Q: The target is an Actinomycetes protein of the polyketide cyclase / dehydrase and lipid transport family.

Target sequence: MPPLEELPRIDEHAVTVAAPPGTAWRAVLTMLHTTFAAPAAAAAARVLGCEPATTSGWDRPTVGSTVPGFRIVAAAEPRLLVVAGRHRFSRYGIVVRLEPVDGEPGAGGTRVRLESRGAFPGAHGRLYRLAVVGTGGHALAVRRMLAGVRRAAEQRRS

Starting minibinder: MKLAKKQYLKTKSFLKKHGYELDPELEKEFEEIVDIADSSDDDGDGGIVAAIWALNNAMVSAALSR

Computed backbone of the complex, before any changes:
């Protein structure tokens, strides 16, 4: 099966969070668990036949750790996290890149970029990408995920 | 109308407008996911977000594979 880099790019969304890269990194990992390990998400993964199907190793996530639908396939904390999965209809991945804003850690914030990639067997990536984006659901979901990263990263005390 | 149902219908309508219809058996499976997601009543919307993401991906993929 081709490496994730060979999957067609779908799109990229970004948010800037008011937190240093290490805090943003933990927020990304928290967001993936909150989003995909929720009971409704696990049920969806089961119906769709996702691999991986279950949560594993998320106490201290590392390469090989899973949530329903995704496995960490690369991690260079705090700058790069790559997760990938498949279900019975397609193969997909998410590349998360984190960059300090203004070049000084802790002085400004972190830009979190979420690049989505995906394809299914027998489909041309351009058509697949246009349809996935054209429905609006992908962008809605990714924007909500990034909002969750911001909330978790900026939340300290009540 | 709850968020997962709204997005499911929007995605289905988009596909139909462009000439793609889903197998009725797949529609039943996707609607089960919608019902589970919209029945989730916690403070976070993580499960709903995951369901919308997964449904959109699966619906498009299934429609194009026909």
């Amino acid at each position: 099966m081709p490496p994730l880099e060979e999957l067609p790019r779908i799109d990229e969304h970004a948010v800037t969070v008011a937190a240093p890269p290490g805090t943003a990194w933990r927020a990304v990992l928290t967001m993936l668990h909150t989003t995909f390990a929720a009971p409704a998400a696990a049920a969806a993964a089961r119906v769709l036949g996702c691999e991986p199907a279950t949560t594993s190793g998320w106490d201290r996530p590392t390469v090989g750790s899973t949530v329903p639908g995704f496995r960490i396939v690369a991690a260079a904390e705090p700058r790069l996290l790559v997760v990938a999965g498949r279900h019975r209809f397609s193969r997909y991945g998410i590349v998360v890149r984190l960059e300090p804003v203004d070049g000084e850690p802790g002085a400004g914030g972190t830009r979190v970029r979420l690049e989505s990639r995906g394809a299914f067997p027998g489909a041309h990536g351009r058509l697949y990408r246009l349809a996935v984006v054209g429905t609006g659901g992908h962008a809605l979901a990714v924007r909500r995920m990034l909002a969750g990263v911001r909330r978790a990263a900026e939340q300290r005390r009540s | 109308m709850k968020l997962a149902k709204k997005q499911y219908l929007k995605t289905k309508s988009f596909l139909k407008k462009h000439g793609y219809e889903l197998d009725p058996e797949l529609e039943k499976e996707f609607e089960e996911i919608v019902d589970i997601a919209d029945s989730s009543d916690d403070d976070g919307d993580g499960g709903i977000v995951a369901a919308i993401w997964a449904l959109n991906n699966a619906m498009v993929s299934a429609a194009l594979s026909r």

All structures and binding effects here come from computation, not measurement.

Evaluate the effect of the binder edits D45W/G46H/A50Q on affinity.

A: Predicted affinity falls sharply. Loop residue D45 originally forms a salt bridge with target R144. In helix 3, G46 grazes the target and A50 nestles against target T35, F36 and A41. The mutant has no reliable pose, so crowding and the lost charge are only possible explanations.

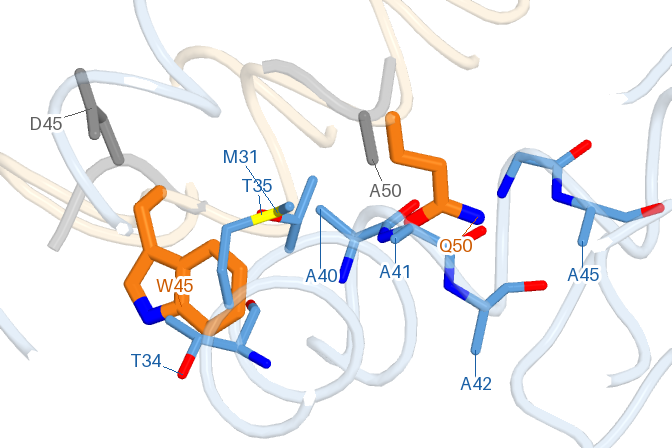
D45W and A50Q overlaid on the earlier pose near target T35 and A41, with old side chains gray, new ones orange and target residues blue. In every panel, a dashed line is a polar contact in that particular model; the text follows the consensus of the predictions, so the two can differ.

Q: Would V49T/W53Y hurt binding?

A: No, it should help, and this becomes the running best. In helix 3, T49 gives up valine's contact with target M145 but hydrogen-bonds to R144. Y53 trades tryptophan's contact with target Y92 for F36, I94, H138 and V142, keeping F70 and A141. The smaller ring may fit this largely hydrophobic pocket better, though either edit could explain the gain.

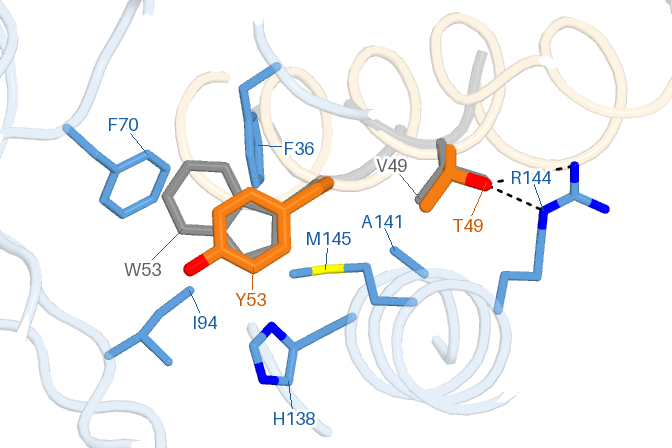
W53Y and V49T with target F36, F70, I94, H138 and R144.

Q: What's the verdict on I36V/A54F/N57Q?

A: Favourable: predicted binding improves, and all three edits are carried forward. In helix 3, A54 hardly reaches the target, whereas F54 meets target F36, L48, C50, G69, F70 and Y92, plausibly filling an empty hydrophobic space. Q57 keeps asparagine's hydrogen bond to target S90 but loses those to H87 and Y128. V36, in helix 2, still touches target A40.

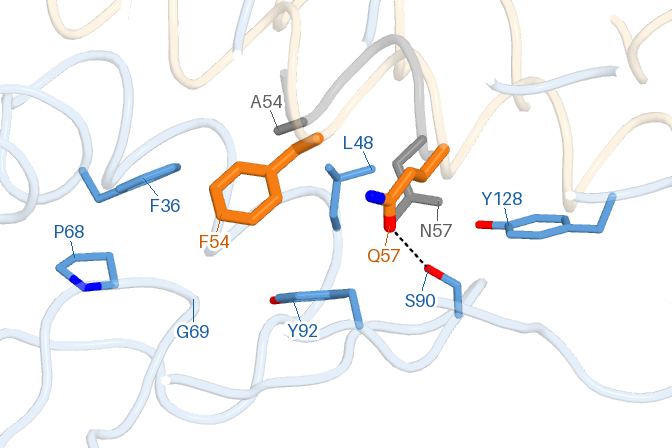
A54F and N57Q with target F36, L48, S90 and Y92.

Q: How does F14Y/Q57N affect affinity?

A: No discernible effect is predicted, so the running best stands. Y14, in helix 1, covers target A131, G134 and T135 just as phenylalanine does. N57 regains its hydrogen bonds to target H87 and Y128, while binder S61 loses one to the backbone of target F89, perhaps an even trade.

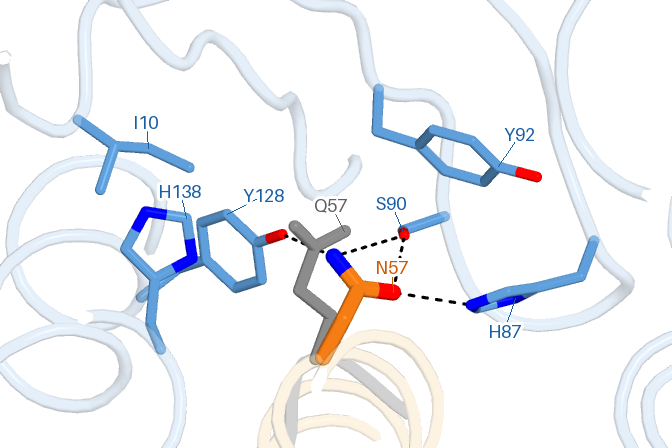
Q57N with target H87, S90 and Y128.

Q: Would A37M/Y53L/L64I weaken binding?

A: Yes, it's predicted to hurt badly. M37, in helix 2, reaches target A44, but L53 loses the ring's contacts with target F70 and I94. Late in helix 3, I64 keeps target F120 and lets go of L127 and Y128. Both hydrophobic sites seem less well filled.

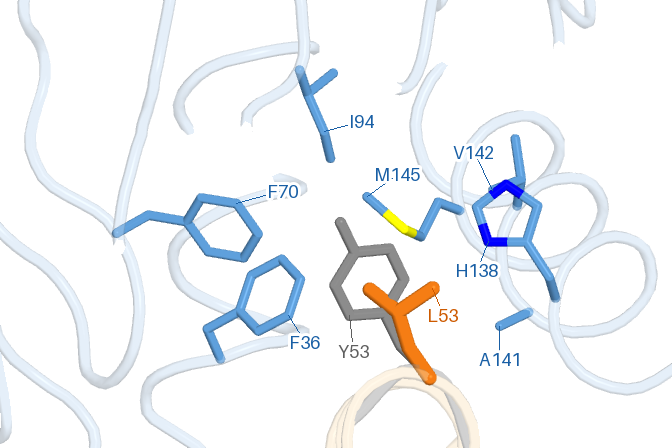
Y53L with target F36, F70, I94 and H138.

Q: What's the verdict on I33F/F54I?

A: Very unfavourable, with much weaker predicted binding. F33, in helix 2, loses target V47 while keeping A44 and L48. I54 retains only target F36 and L48, suggesting that isoleucine cannot reach as deep as the ring.

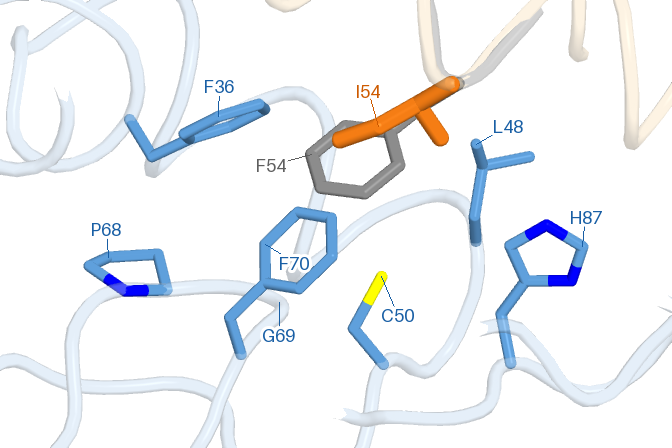
F54I with target F36, L48, C50 and F70.

Q: Evaluate L3I/F30H/I52L.

A: Predicted affinity drops steeply. In helix 1, I3 largely withdraws from target L140 and R144. In helix 2, the more polar H30 abandons target L48 and F89, and neighbouring E29 loses its salt bridge to target R88. L52, in helix 3, shifts from target G137 and A141 to L140. The damage may be shared.

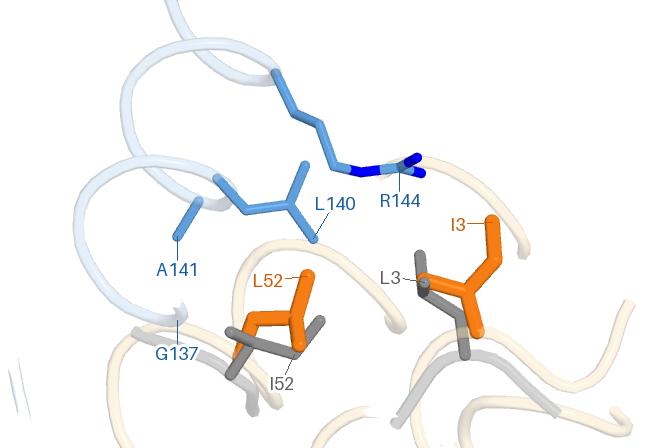
I52L and L3I with target G137, L140, A141 and R144.

Q: Would E29M/D45Y hurt?

A: No, likely no real effect, and neither edit is kept. The binder's salt bridges to target R88 and R144 disappear. Instead, M29 lies against target V47 and F89, while Y45 touches target T34 and G148 and hydrogen-bonds to R151. These new contacts may compensate.

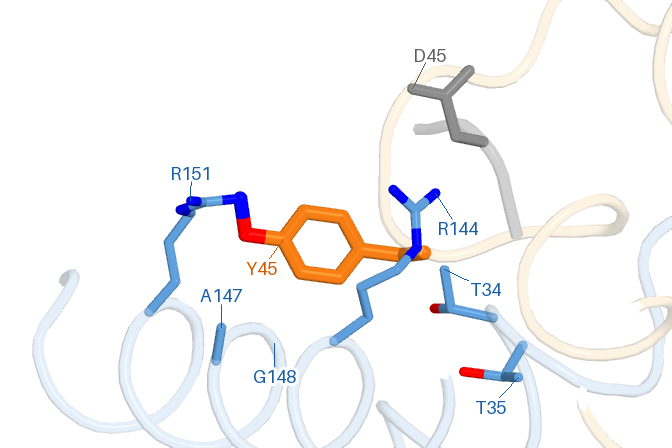
D45Y near target T34, R144 and R151, with the old binder overlaid on the new pose.

Q: What's the verdict on A37S/G46F/Q57Y?

A: Neutral: predicted binding is about unchanged, as is the running best. S37 only grazes target A40, like alanine, and F46 settles against target T34. Y57 exchanges the hydrogen bond to target S90 for contacts with Y92, Y128, V132 and H138. A larger footprint brings no evident gain here.

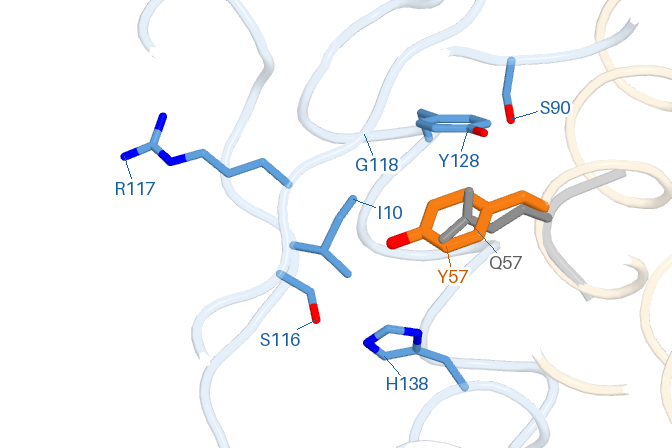
Q57Y with target S90, Y128 and H138.

Q: What does F30Y/I33L do to affinity?

A: Predicted affinity decreases. Y30 keeps target L48 but loses F89, and L33 keeps target A44 and V47 but loses L48. Helix 2 seems sensitive to small changes in shape or polarity along this hydrophobic patch.

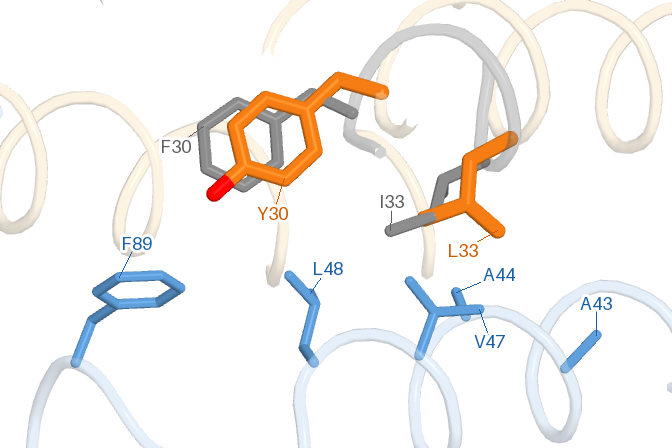
I33L and F30Y with target V47, L48 and F89.

Q: Would F14Y/A58P hurt binding?

A: Yes, it's predicted to. Y14 loses target A131, while P58 adds target L48 and H87 to alanine's contact with F89. Since F14Y also appears in a neutral mutant, proline is the likelier cause: it lacks the backbone hydrogen-bond donor that helix 3 needs.

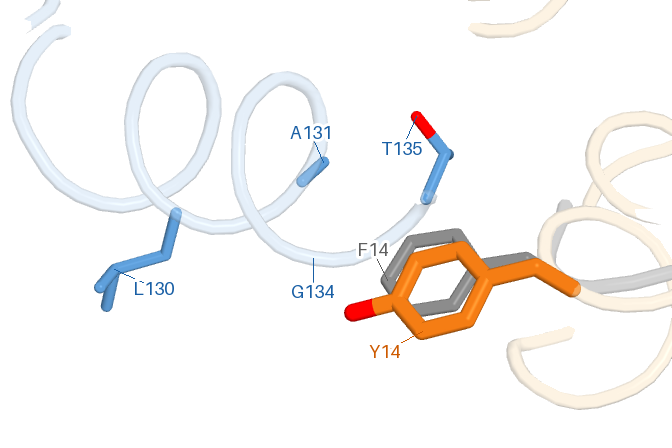
F14Y with target A131, G134 and T135.

Q: And the verdict on L26Y/G47Q?

A: Neutral in the predictions, so it isn't carried forward. Y26, in helix 2, meets target F89 as leucine does. Q47, early in helix 3, rests against target A38 and A40, which glycine only skims. Both positions appear to have spare room.

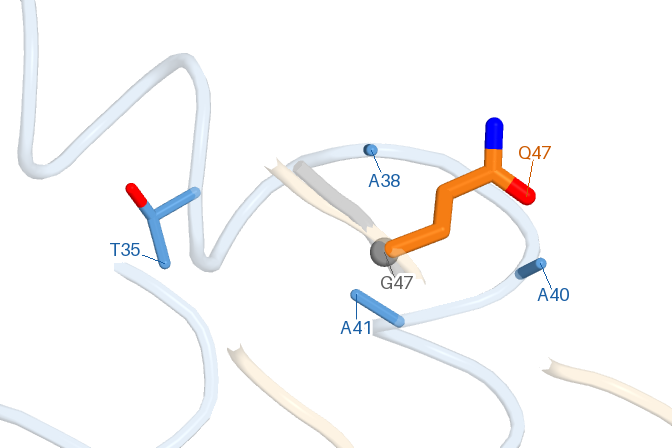
G47Q with target A38 and A40.

Q: Evaluate the effect of A50S/F54I/L64Y.

A: Affinity is expected to decrease. S50 gains a hydrogen bond to the backbone of target T35 but loses A41. Y64 adds target A131 to leucine's contacts. I54 again misses target C50, G69, F70 and Y92, which may outweigh those gains.

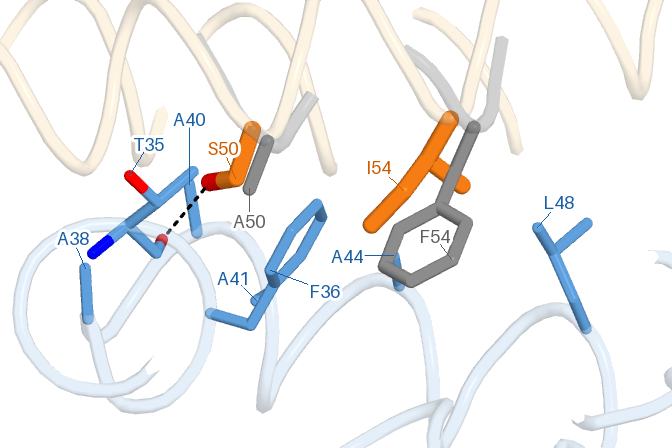
F54I and A50S with target T35, F36, A41 and A44.

Q: Would F14W/E32L/N56S hurt?

A: No, it should improve binding, and it becomes the running best. W14 lays a broader ring over the same target residues, A131, G134 and T135. L32, in helix 2, brushes target V47, where glutamate has no lasting contact. S56, in helix 3, replaces asparagine's hydrogen bonds to target T135 and the V132 backbone with one to the H138 backbone. The contacts don't reveal which edit matters most.

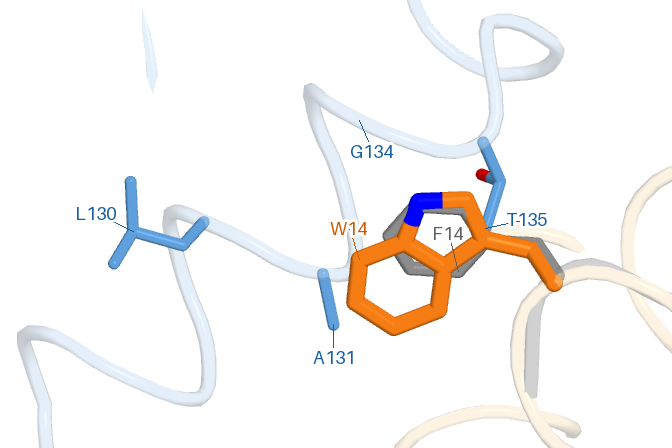
F14W with target A131, G134 and T135.

Q: What's the verdict on L3I/Q7E/A50V?

A: Unfavourable, with weaker predicted binding. I3 leaves target L140 and R144. E7 loses glutamine's hydrogen bond to the backbone of target T135, probably because a carboxylate cannot donate one. Binder T11 and W14 also lose that threonine, suggesting that helix 1 loosens. The bulkier V50 loses target A41.

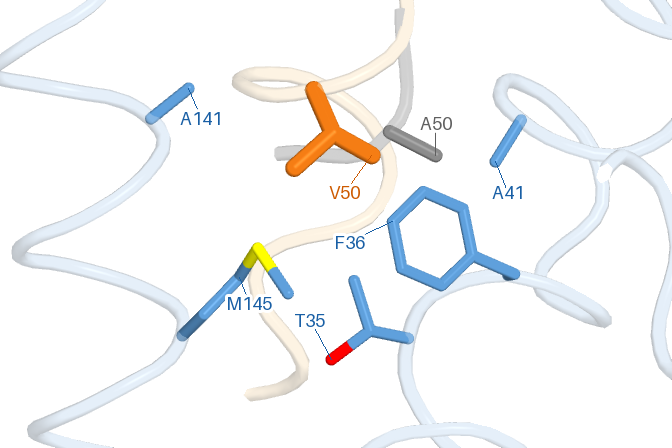
A50V with target T35, F36 and A41.

Q: How does L26R/E29R/L64V change affinity?

A: Predicted affinity goes down. R26 still touches target F89, but R29 forfeits the salt bridge to target R88 and may repel it. The shorter V64 keeps target F120 but, like isoleucine, misses L127 and Y128.

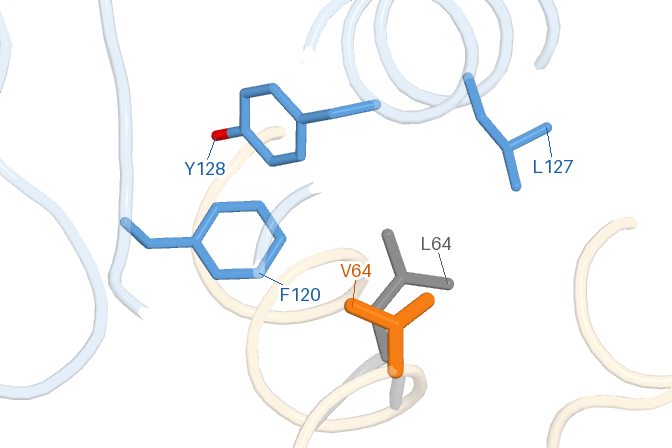
L64V with target F120, L127 and Y128.

Q: Would Q7A/F30Y/Y53G hurt binding?

A: Yes, it's predicted to hurt severely. No dependable pose emerges, so the reasons are inferred. A7 cannot make glutamine's hydrogen bond to target T135, and Y30 adds polarity where phenylalanine meets target L48 and F89. G53 removes the ring from the pocket around target F36 and F70, and may destabilise helix 3.

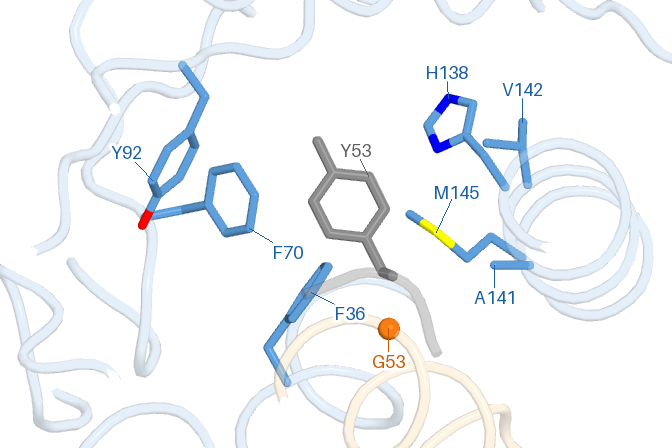
Y53G with target F36, F70 and H138.

Q: Which design is best overall?

A: The one combining V49T/W53Y, I36V/A54F/N57Q and F14W/E32L/N56S. Its modelled interface is confident, and it is predicted to bind far better than the starting design.

Final sequence: MKLAKKQYLKTKSWLKKHGYELDPELEKEFELIVDVADSSDDDGDGGITAAIYFLSQAMVSAALSR

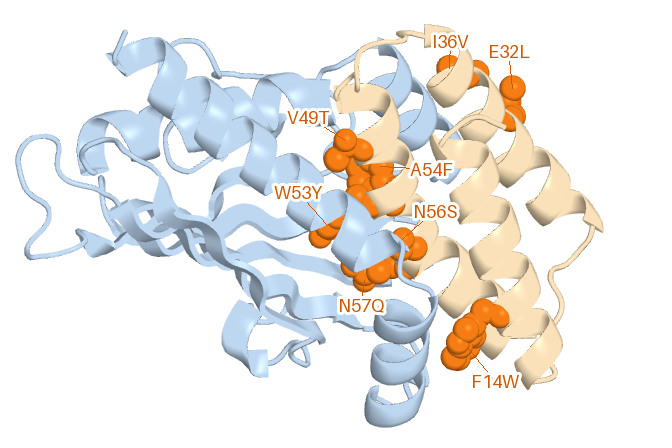
The final complex, with the target pale blue, the binder pale orange and side chains that differ from the start as orange spheres.

Q: What does this target want from a binder?

A: Edits are always grouped here, so single-position preferences are inferences. The predictions favor a helix 3 with aromatic Y53 and F54 filling the space around target F36 and F70, a small alanine at 50, and leucine at 64 against target F120, L127 and Y128. Small hydroxyl side chains at binder 49 and 56 offer hydrogen bonds to target R144 and H138.

On the flanks, they favor hydrophobic F30 and I33 against target L48, and L3, the hydrogen-bond donor Q7 and aromatic W14 along helix 1. Binder position 57 accepts amides or tyrosine, and the salt bridges from 29 and 45 look replaceable by other contacts.

They argue against losing the rings at binder 53 or 54, enlarging 50, adding polarity at 30, placing beta-branched residues at 3 or 64, and putting proline inside helix 3.